Target: DUF3558 domain-containing protein from Plantactinospora sp. KBS50.

Target sequence: MPVTVSRSGGFAGGAETIAVRADGSWTRKGSGSPRSGSLTAEQRNRLWSLLGDPRLAGEAGTHQRQGCADTYEWTVAAGSTKVDYTECLAPANRPPVAAAVAELVDTATR

Starting minibinder sequence: SEEVLEGLTEEERELYEQLMANNGNAYAVFAAYAAKNPDLSDAEYDSYVERIESVMEKIAKAQQ

Predicted complex (target, then binder):
């Protein structure tokens, strides 16, 4: 039951992938040297609470708009649920649970 | 399935039932466990992770 958070696109077109394991250990690969670490207990419990939110399954699929250029695209993959969304969406139009997962994981693994 | 249940210990059957009550969402089972056990040690957390992953693996093998 790992979760994977990926970011792609942006001006440079690079891609990053963050894998978080059930024990809270993580790896972040993409631009630069690979990094690894462990979430705090608080961070991992928050992450599992978000991933366990029943709304996440309803967010599955692609969330995009036309006219986006040079923006990041995020993918959150947890179990059989995969949510793709673009940062080009206004915050109120982003999938709320998936975006919270991506933000938590991105911030915790900097 | 009936084949999955036959291969589970009593403890594992309890975890299986919790998984089914949460539509197979292991993250929800983890989150509930952590919420009910705020003083959970790292060793207790790791043991719980191993148990639920074992149940999930047995389910996956039975579905092959």
């Amino acid at each position: 039951m790992p979760v994977t958070v990926s970011r792609s696109g942006g001006f440079a077109g690079g891609a990053e992938t963050i894998a978080v394991r059930a024990d809270g250990s993580w790896t972040r690969k993409g631009s630069g040297s690979p990094r690894s670490g462990s979430l705090t207990a608080e961070q991992r419990n928050r992450l599992w609470s978000l991933l366990g939110d029943p709304r996440l399954a309803g967010e599955a699929g692609t969330h995009q708009r036309q006219g986006c250029a040079d923006t990041y695209e995020w993918t959150v993959a947890a179990g059989s649920t995969k949510v793709d969304y673009t940062e080009c969406l206004a915050p109120a139009n982003r999938p709320p649970v998936a975006a919270a997962v991506a933000e938590l994981v991105d911030t915790a693994t900097r | 399935s009936e084949e999955v249940l036959e291969g589970l210990t009593e403890e594992e059957r309890e975890l299986y039932e919790q998984l089914m009550a949460n539509n197979g969402n292991a993250y929800a089972v983890f989150a509930a466990y952590a919420a009910k056990n705020p003083d959970l040690s790292d060793a207790e957390y790791d043991s719980y992770v191993e148990r639920i992953e074992s149940v999930m693996e047995k389910i996956a093998k039975a579905q092959q």

All structures and changes in binding described here were predicted by a computational model, and none was observed experimentally.

## Variant 1: N25D/Y27R

In this binder, N25D/Y27R was predicted to reduce binding sharply relative to the starting design. Binder Tyr27, in helix 3, had rested against target Met1, Trp48, Leu51 and Ala78 and hydrogen-bonded to the backbone of target Pro2. Binder Asn25, in the preceding loop, had only grazed target Leu51 and Gly52.

The variant could not be placed reliably on the target. A charged arginine plausibly suited the ring's largely nonpolar surroundings poorly, although the aspartate may also have contributed. The starting design remained the current lead.

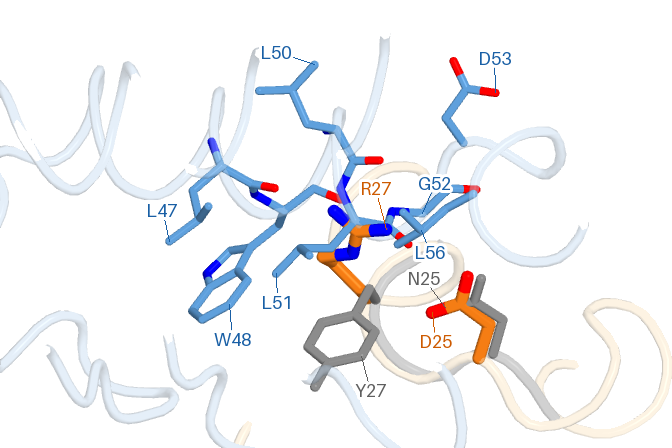
Y27R and N25D laid onto the earlier pose near target Trp48, Leu51 and Gly52, with old side chains in gray, new ones in orange and target residues in blue. In every panel, a dashed line is a polar contact in that particular model; the discussion ignores those that don't recur across predictions.

## Variant 2: A31E/A34N

In terms of predicted binding, A31E/A34N was a large step backward from the current lead. In binder helix 3, Ala31 had sat against target Trp48 and Ser49, while Ala34 had just reached target Asn45. No dependable bound arrangement emerged after the change. A long, charged glutamate may not have fitted where a methyl group met the tryptophan, but its effect was not separated from that of A34N. Neither mutation was kept.

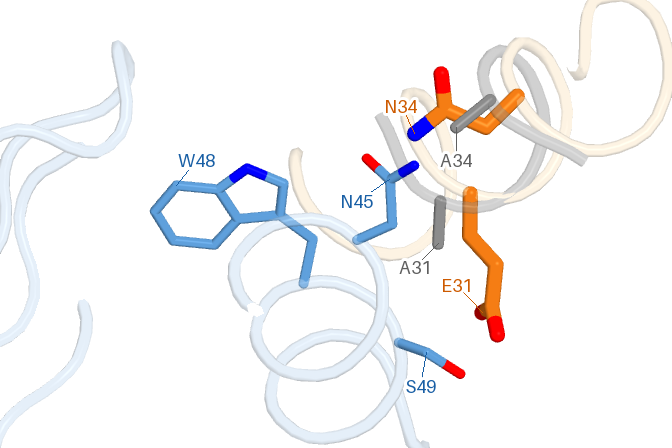
A31E and A34N superimposed on the earlier pose, with target Asn45, Trp48 and Ser49.

## Variant 3: A34V

The computed affinity of the A34V variant, set against the current lead, came out ahead. Binder Ala34 had made only glancing contact with target Asn45, whereas Val34 packed against it. Valine's extra methyl groups probably bridged a small gap without adding a polar group that needed a partner. This variant became the current lead.

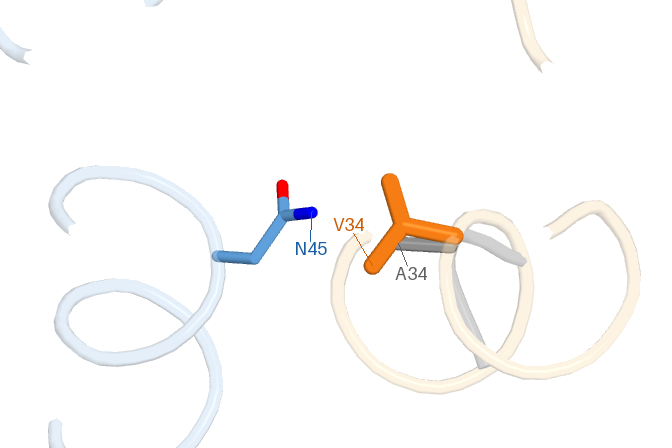
A34V beside target Asn45.

## Variant 4: F30L/Y48F

For the F30L/Y48F variant, modelled binding to the target improved greatly. Binder Leu30, in helix 3, lay against target Met1 and Trp48, as the phenylalanine had. Binder position 48, in helix 4, had no persistent target contact as either tyrosine or phenylalanine.

The contacts changed elsewhere. Binder Asn25 gained a hydrogen bond to the backbone of target Leu51, binder Ile52 settled against target Met1, and binder Glu53 hydrogen-bonded to that methionine's backbone. Binder Tyr45 lost its packing against target Asp23. The smaller leucine may have let the surrounding residues seat more closely, though removing the hydroxyl at binder position 48 could also have adjusted the helices. Both mutations were carried forward.

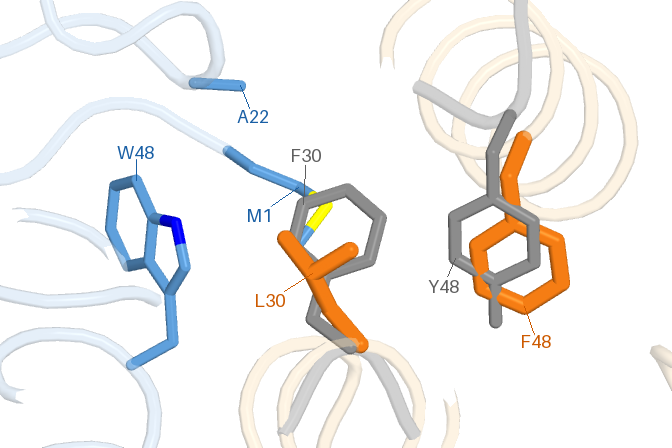
F30L and Y48F with target Met1, Ala22 and Trp48.

## Variant 5: A62V

In silico, A62V left affinity for the target about where it was. Binder position 62, near the end of helix 4, made no lasting target contact with either side chain, so the added bulk presumably had nothing to engage. The mutation was not kept.

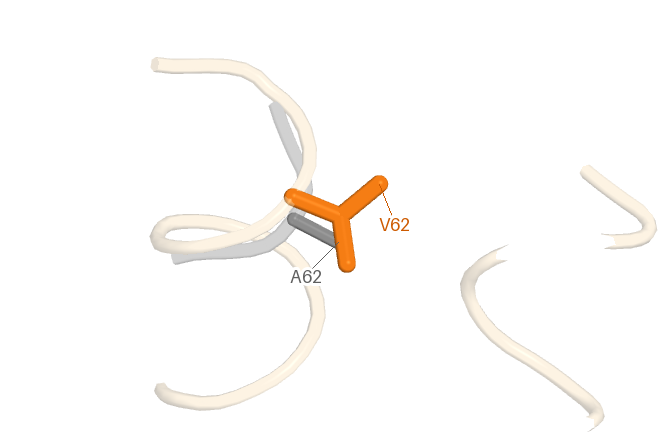
A62V, with no target residue near enough to be drawn.

## Variant 6: E6A/Y45F

In this binder, E6A/Y45F was predicted to weaken binding severely. Binder Tyr45, in helix 4, had leaned on target Arg44 while hydrogen-bonding to target Trp48 and the backbone of target Ala22. Phe45 packed against target Arg44 and Trp48 but had no hydroxyl to make those bonds. Binder Ala31 also lost contact with target Trp48. A new hydrogen bond from binder Tyr27 to the target Met1 backbone and a salt bridge between binder Asp42 and target Arg44 did not compensate.

Binder position 6, in helix 1, had no stable target contact before or after. The missing hydroxyl was therefore the likelier cause, though it was not tested alone. The current lead was unchanged.

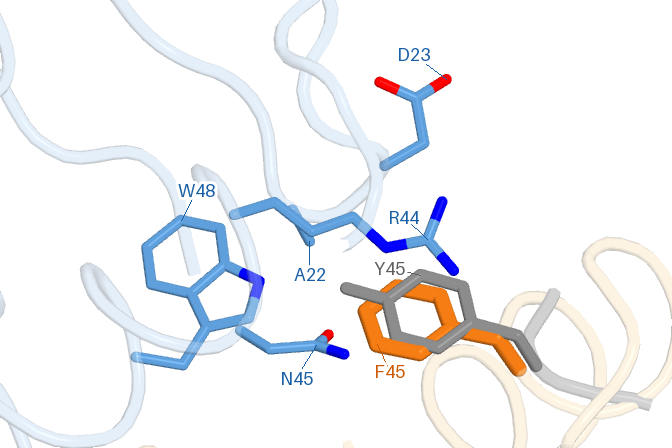
Y45F among target Ala22, Asp23, Arg44, Asn45 and Trp48.

## Variant 7: N25D/D42S

In terms of computed binding, N25D/D42S fell far short of the current lead. Binder Asn25 had hydrogen-bonded to the backbone of target Leu51, and binder Asp42, in helix 4, had only brushed target Arg44. The model found no convincing placement for the variant.

Asparagine can donate a hydrogen bond to a backbone carbonyl, which a charged aspartate cannot, and this might explain the loss. N25D had also been part of variant 1, but each time a second mutation clouded its role. The pair was dropped.

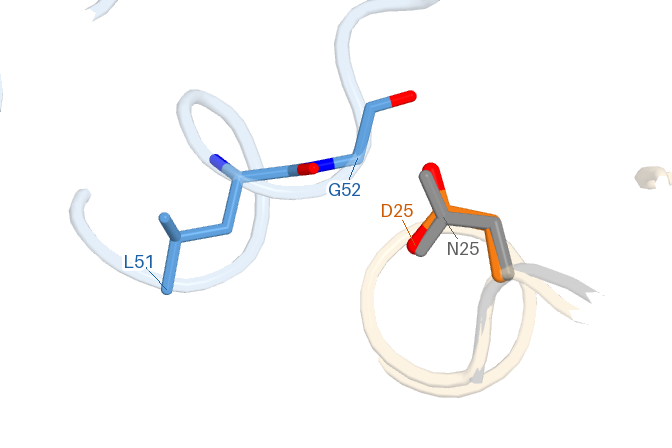
N25D overlaid on the earlier pose, next to target Leu51 and Gly52.

## Variant 8: L30W

The predicted affinity of the L30W variant came out far behind that of the current lead. Binder Trp30 kept the leucine's contacts with target Met1 and Trp48 and also reached target Ala22, while binder Asp42 gained a salt bridge to target Arg44. However, binder Val49 came away from target Ala22, and binder Ile52 from target Met1.

The bulky indole seemed to act as a wedge, making its own contact at the expense of helix 4. Leucine was retained.

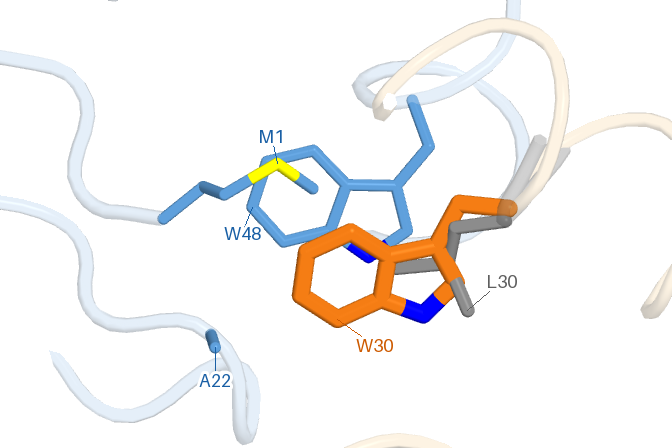
L30W with target Met1, Ala22 and Trp48.

## Variant 9: L15V/A26P

For the L15V/A26P variant, binding to the target was predicted to improve. Binder position 26, at the start of helix 3, lay against target Met1 as both alanine and proline. Binder position 15, in helix 2, had no sustained target contact in either form.

The contacts did not explain the gain. Proline often suits the first turn of a helix and may have stiffened the backbone beside binder Tyr27, but L15V could have mattered through the binder's own packing. Both mutations joined the current lead.

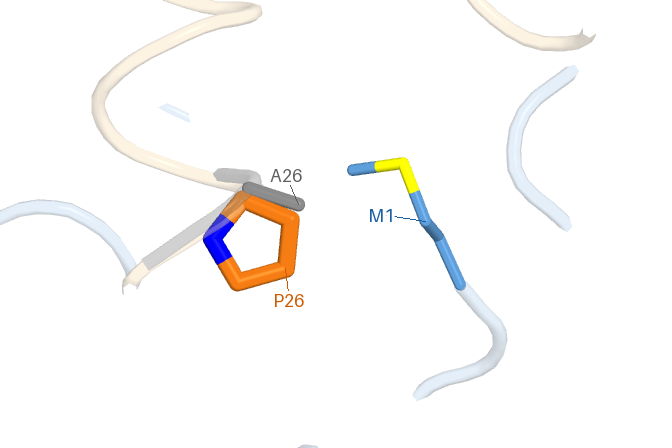
A26P beside target Met1.

## Variant 10: L30K/Y45F

In silico, L30K/Y45F lowered affinity for the target substantially. Binder Leu30 had packed against target Met1 and Trp48, and binder Tyr45 had contacted target Arg44 and hydrogen-bonded to target Ala22 and Trp48. No trustworthy complex was obtained for the variant. It put a charge at a nonpolar contact and again removed the tyrosine hydroxyl, and either change could have been damaging. Neither was carried forward.

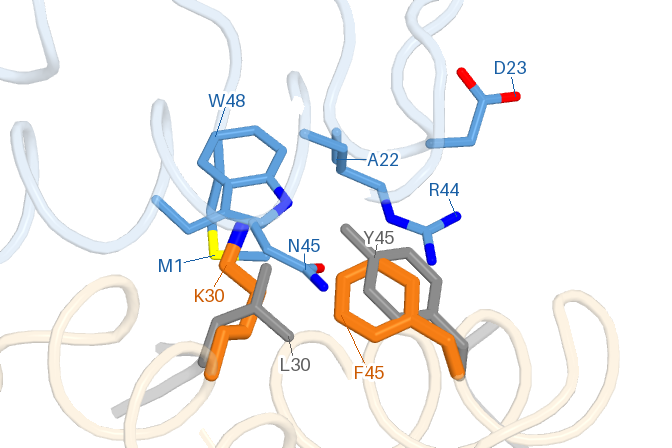
Y45F and L30K with target residues including Met1, Ala22, Arg44 and Trp48.

## Variant 11: Y27L/D46R

In this binder, Y27L/D46R was expected to reduce binding greatly. In the current lead, Tyr27 nestled among target Met1, Trp48, Leu51 and Ala78 and hydrogen-bonded to the backbones of target Pro2 and Gly79. Binder Asp46, in helix 4, scarcely met target Asp23.

The variant's position on the target was left uncertain. Leucine is hydrophobic but lacks tyrosine's reach, flat face and hydroxyl, so nonpolar character alone may have been insufficient. The charge reversal at binder position 46 could also have played a part. Both mutations were discarded.

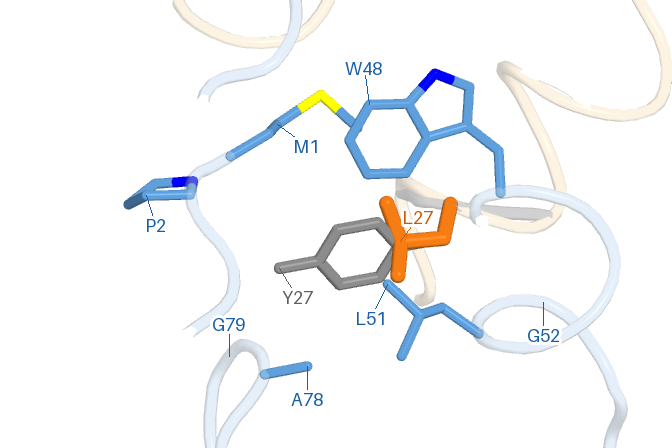
Y27L placed on the earlier pose among target Met1, Pro2, Trp48, Leu51, Ala78 and Gly79.

## Variant 12: Y27F/V34Y

In terms of modelled binding, Y27F/V34Y was a major step back from the current lead. Binder Phe27 preserved the ring's packing and added target Val3, but the hydrogen bonds to target Pro2 and Gly79 disappeared. Binder Tyr34 still lay against target Asn45 and now hydrogen-bonded to it as well.

The lost bonds pointed to the Tyr27 hydroxyl as important, although a cost from the much larger residue at binder position 34 could not be excluded. The current lead stood.

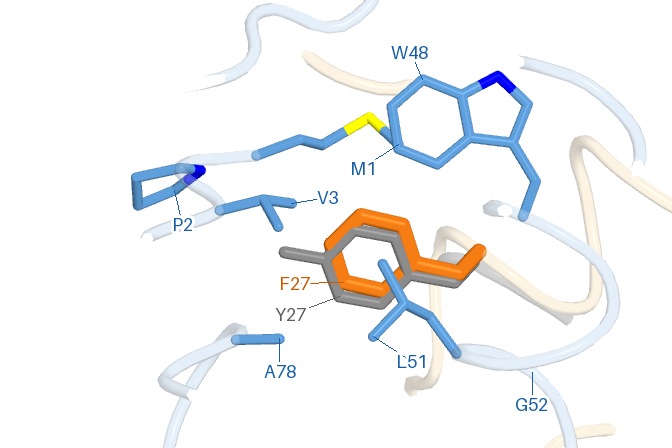
Y27F with target Met1, Pro2, Val3, Trp48, Leu51 and Ala78.

## Variant 13: G7E/L30F

The computed affinity of the G7E/L30F variant, set against the current lead, came out far behind. Binder position 7, in helix 1, formed no regular target contact either way. Binder Phe30 touched target Ala22 in addition to Met1 and Trp48. Binder Tyr27 gained a hydrogen bond to the target Met1 backbone, and binder Tyr45 regained contact with target Asp23.

Meanwhile, the contacts acquired in variant 4 vanished: binder Asn25 with target Leu51, and binder Ile52 and Glu53 with target Met1. Together with L30W, this reversal suggested that an aromatic ring at binder position 30 kept neighbouring residues from seating, though G7E was not ruled out. Neither mutation was kept.

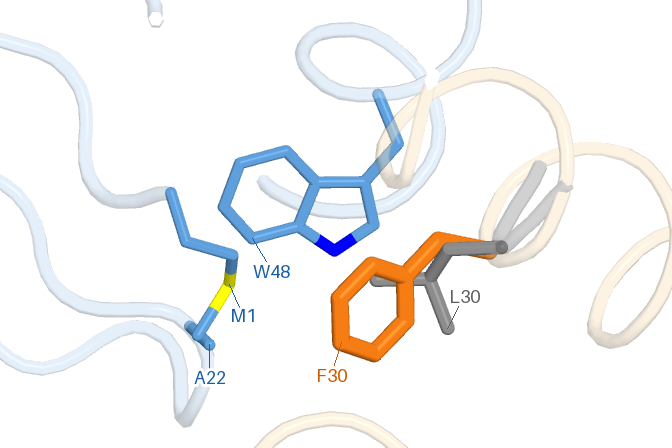
L30F near target Met1, Ala22 and Trp48.

## Variant 14: V49A

For the V49A variant, predicted binding to the target deteriorated. Binder Val49, in helix 4, had packed against target Ala22, which the shorter alanine hardly reached. Trimming the side chain probably loosened a small but useful hydrophobic contact. Valine stayed in the current lead.

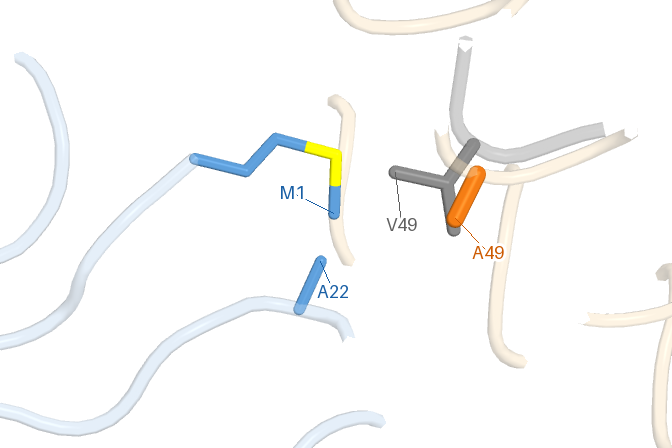
V49A with target Met1 and Ala22.

## Variant 15: D46N/Q63N

In silico, D46N/Q63N did not appreciably alter affinity for the target. In binder helix 4, position 46 only skimmed target Asp23 as either aspartate or asparagine, and position 63 had no consistent target contact before or after. Removing a negative charge near an aspartate can relieve repulsion, but this contact was perhaps too marginal to matter. The mutations were not adopted.

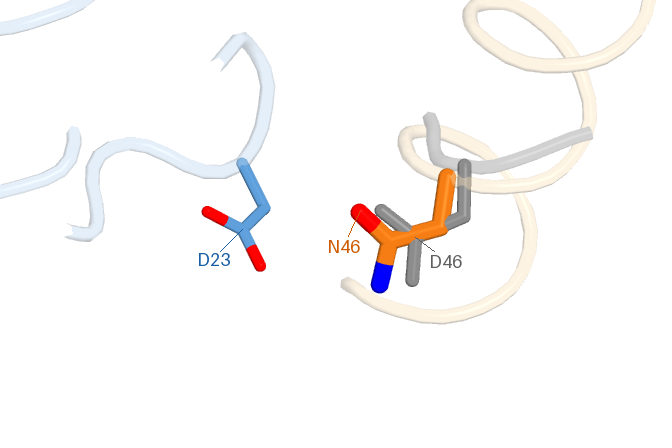
D46N beside target Asp23.

## Variant 16: A28Q/L30D

In this binder, A28Q/L30D was predicted to cut binding steeply. Binder Ala28, in helix 3, had fitted against target Gly52, whereas Gln28 only grazed target Trp48 and Ser49. Binder Asp30 stayed against target Met1 and hydrogen-bonded to its backbone, but lost the leucine's contact with target Trp48.

The whole binder shifted. Its Tyr27 lost the bond to target Pro2 and the packing against target Ala78, and its Asn25 switched backbone partners from target Leu51 to Trp48. Binder Val34 now met target Ala22, and binder Tyr45 bonded to the target Met1 backbone. Crowding near the glycine, the cost of burying a carboxylate, or both may have driven the move. The current lead was retained.

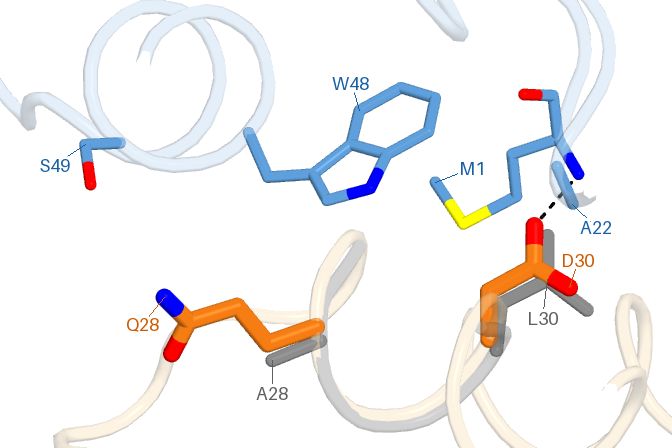
L30D and A28Q, with the old binder laid onto the new pose, near target Met1, Ala22, Trp48 and Ser49.

## Variant 17: A43K/I52L

In terms of predicted binding, A43K/I52L was neither a clear gain nor a clear loss relative to the current lead. In binder helix 4, position 43 made no enduring target contact with either residue, and Leu52 lay against target Met1 as isoleucine had. Binder Glu53 lost its hydrogen bond to that methionine's backbone, while binder Tyr27 gained one and binder Met56 packed against the same residue. These exchanges may have roughly cancelled. Neither mutation was kept.

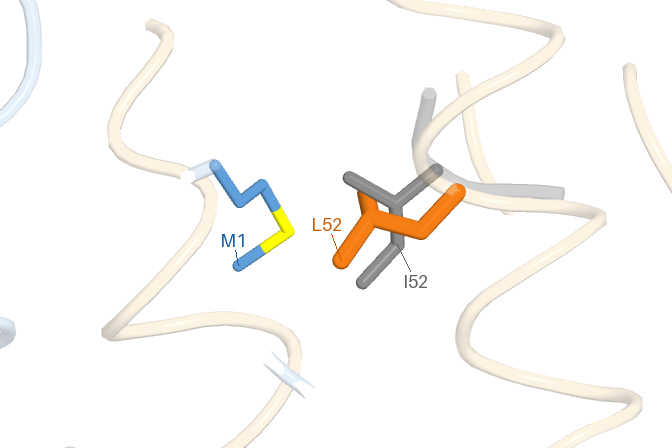
I52L beside target Met1.

## The final design

The best design overall was variant 9, which carried L15V/A26P/F30L/A34V/Y48F. It was predicted to bind far better than the starting design, and its interface was modelled with confidence.

Final sequence: SEEVLEGLTEEEREVYEQLMANNGNPYAVLAAYVAKNPDLSDAEYDSFVERIESVMEKIAKAQQ

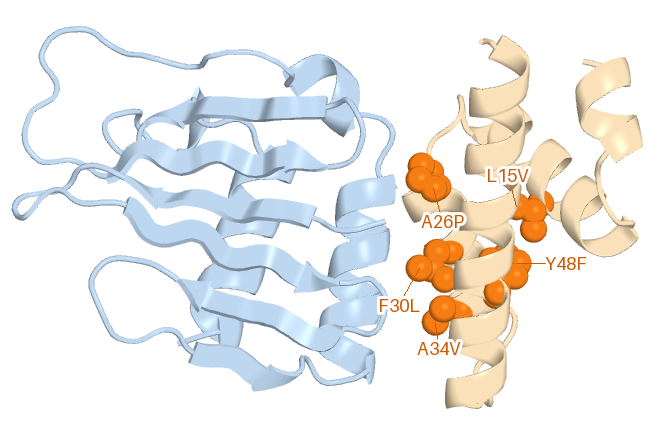
The whole final complex, with the target in pale blue, the binder in pale orange and side chains that differ from the start as orange spheres.

## What this target wants from a binder

The predictions favored a binder whose helices 3 and 4 covered the nonpolar surface around target Met1 and Trp48 and hydrogen-bonded to the nearby backbone. Tyrosine was preferred at binder positions 27 and 45, apparently because it could do both jobs. Tyr27 packed among target Met1, Trp48, Leu51 and Ala78 while bonding to Pro2 and Gly79, and Tyr45 rested on target Arg44 while bonding to Ala22 and Trp48. Every variant replacing either tyrosine fared much worse, even with phenylalanine, although each carried a second mutation.

Around these rings, the predictions favored nonpolar side chains of matched size. On the binder, that meant leucine at position 30 against target Met1 and Trp48, and valine over alanine at positions 34 and 49, facing target Asn45 and Ala22 respectively. The best design kept small alanines at positions 28 and 31 and an asparagine at position 25 that bonded to the target Leu51 backbone. Its Pro26, Ile52 and Glu53 gathered around target Met1, and leucine appeared acceptable at binder position 52.

The predictions argued against tryptophan at binder position 30 and against shortening Val49. On the less direct evidence of paired mutations, they also disfavored phenylalanine or a charge at position 30, aspartate at position 25, long polar side chains at positions 28 and 31, and loss of either interface tyrosine's hydroxyl. An added contact or salt bridge did not rescue predicted binding when the existing packing and hydrogen bonds were disturbed.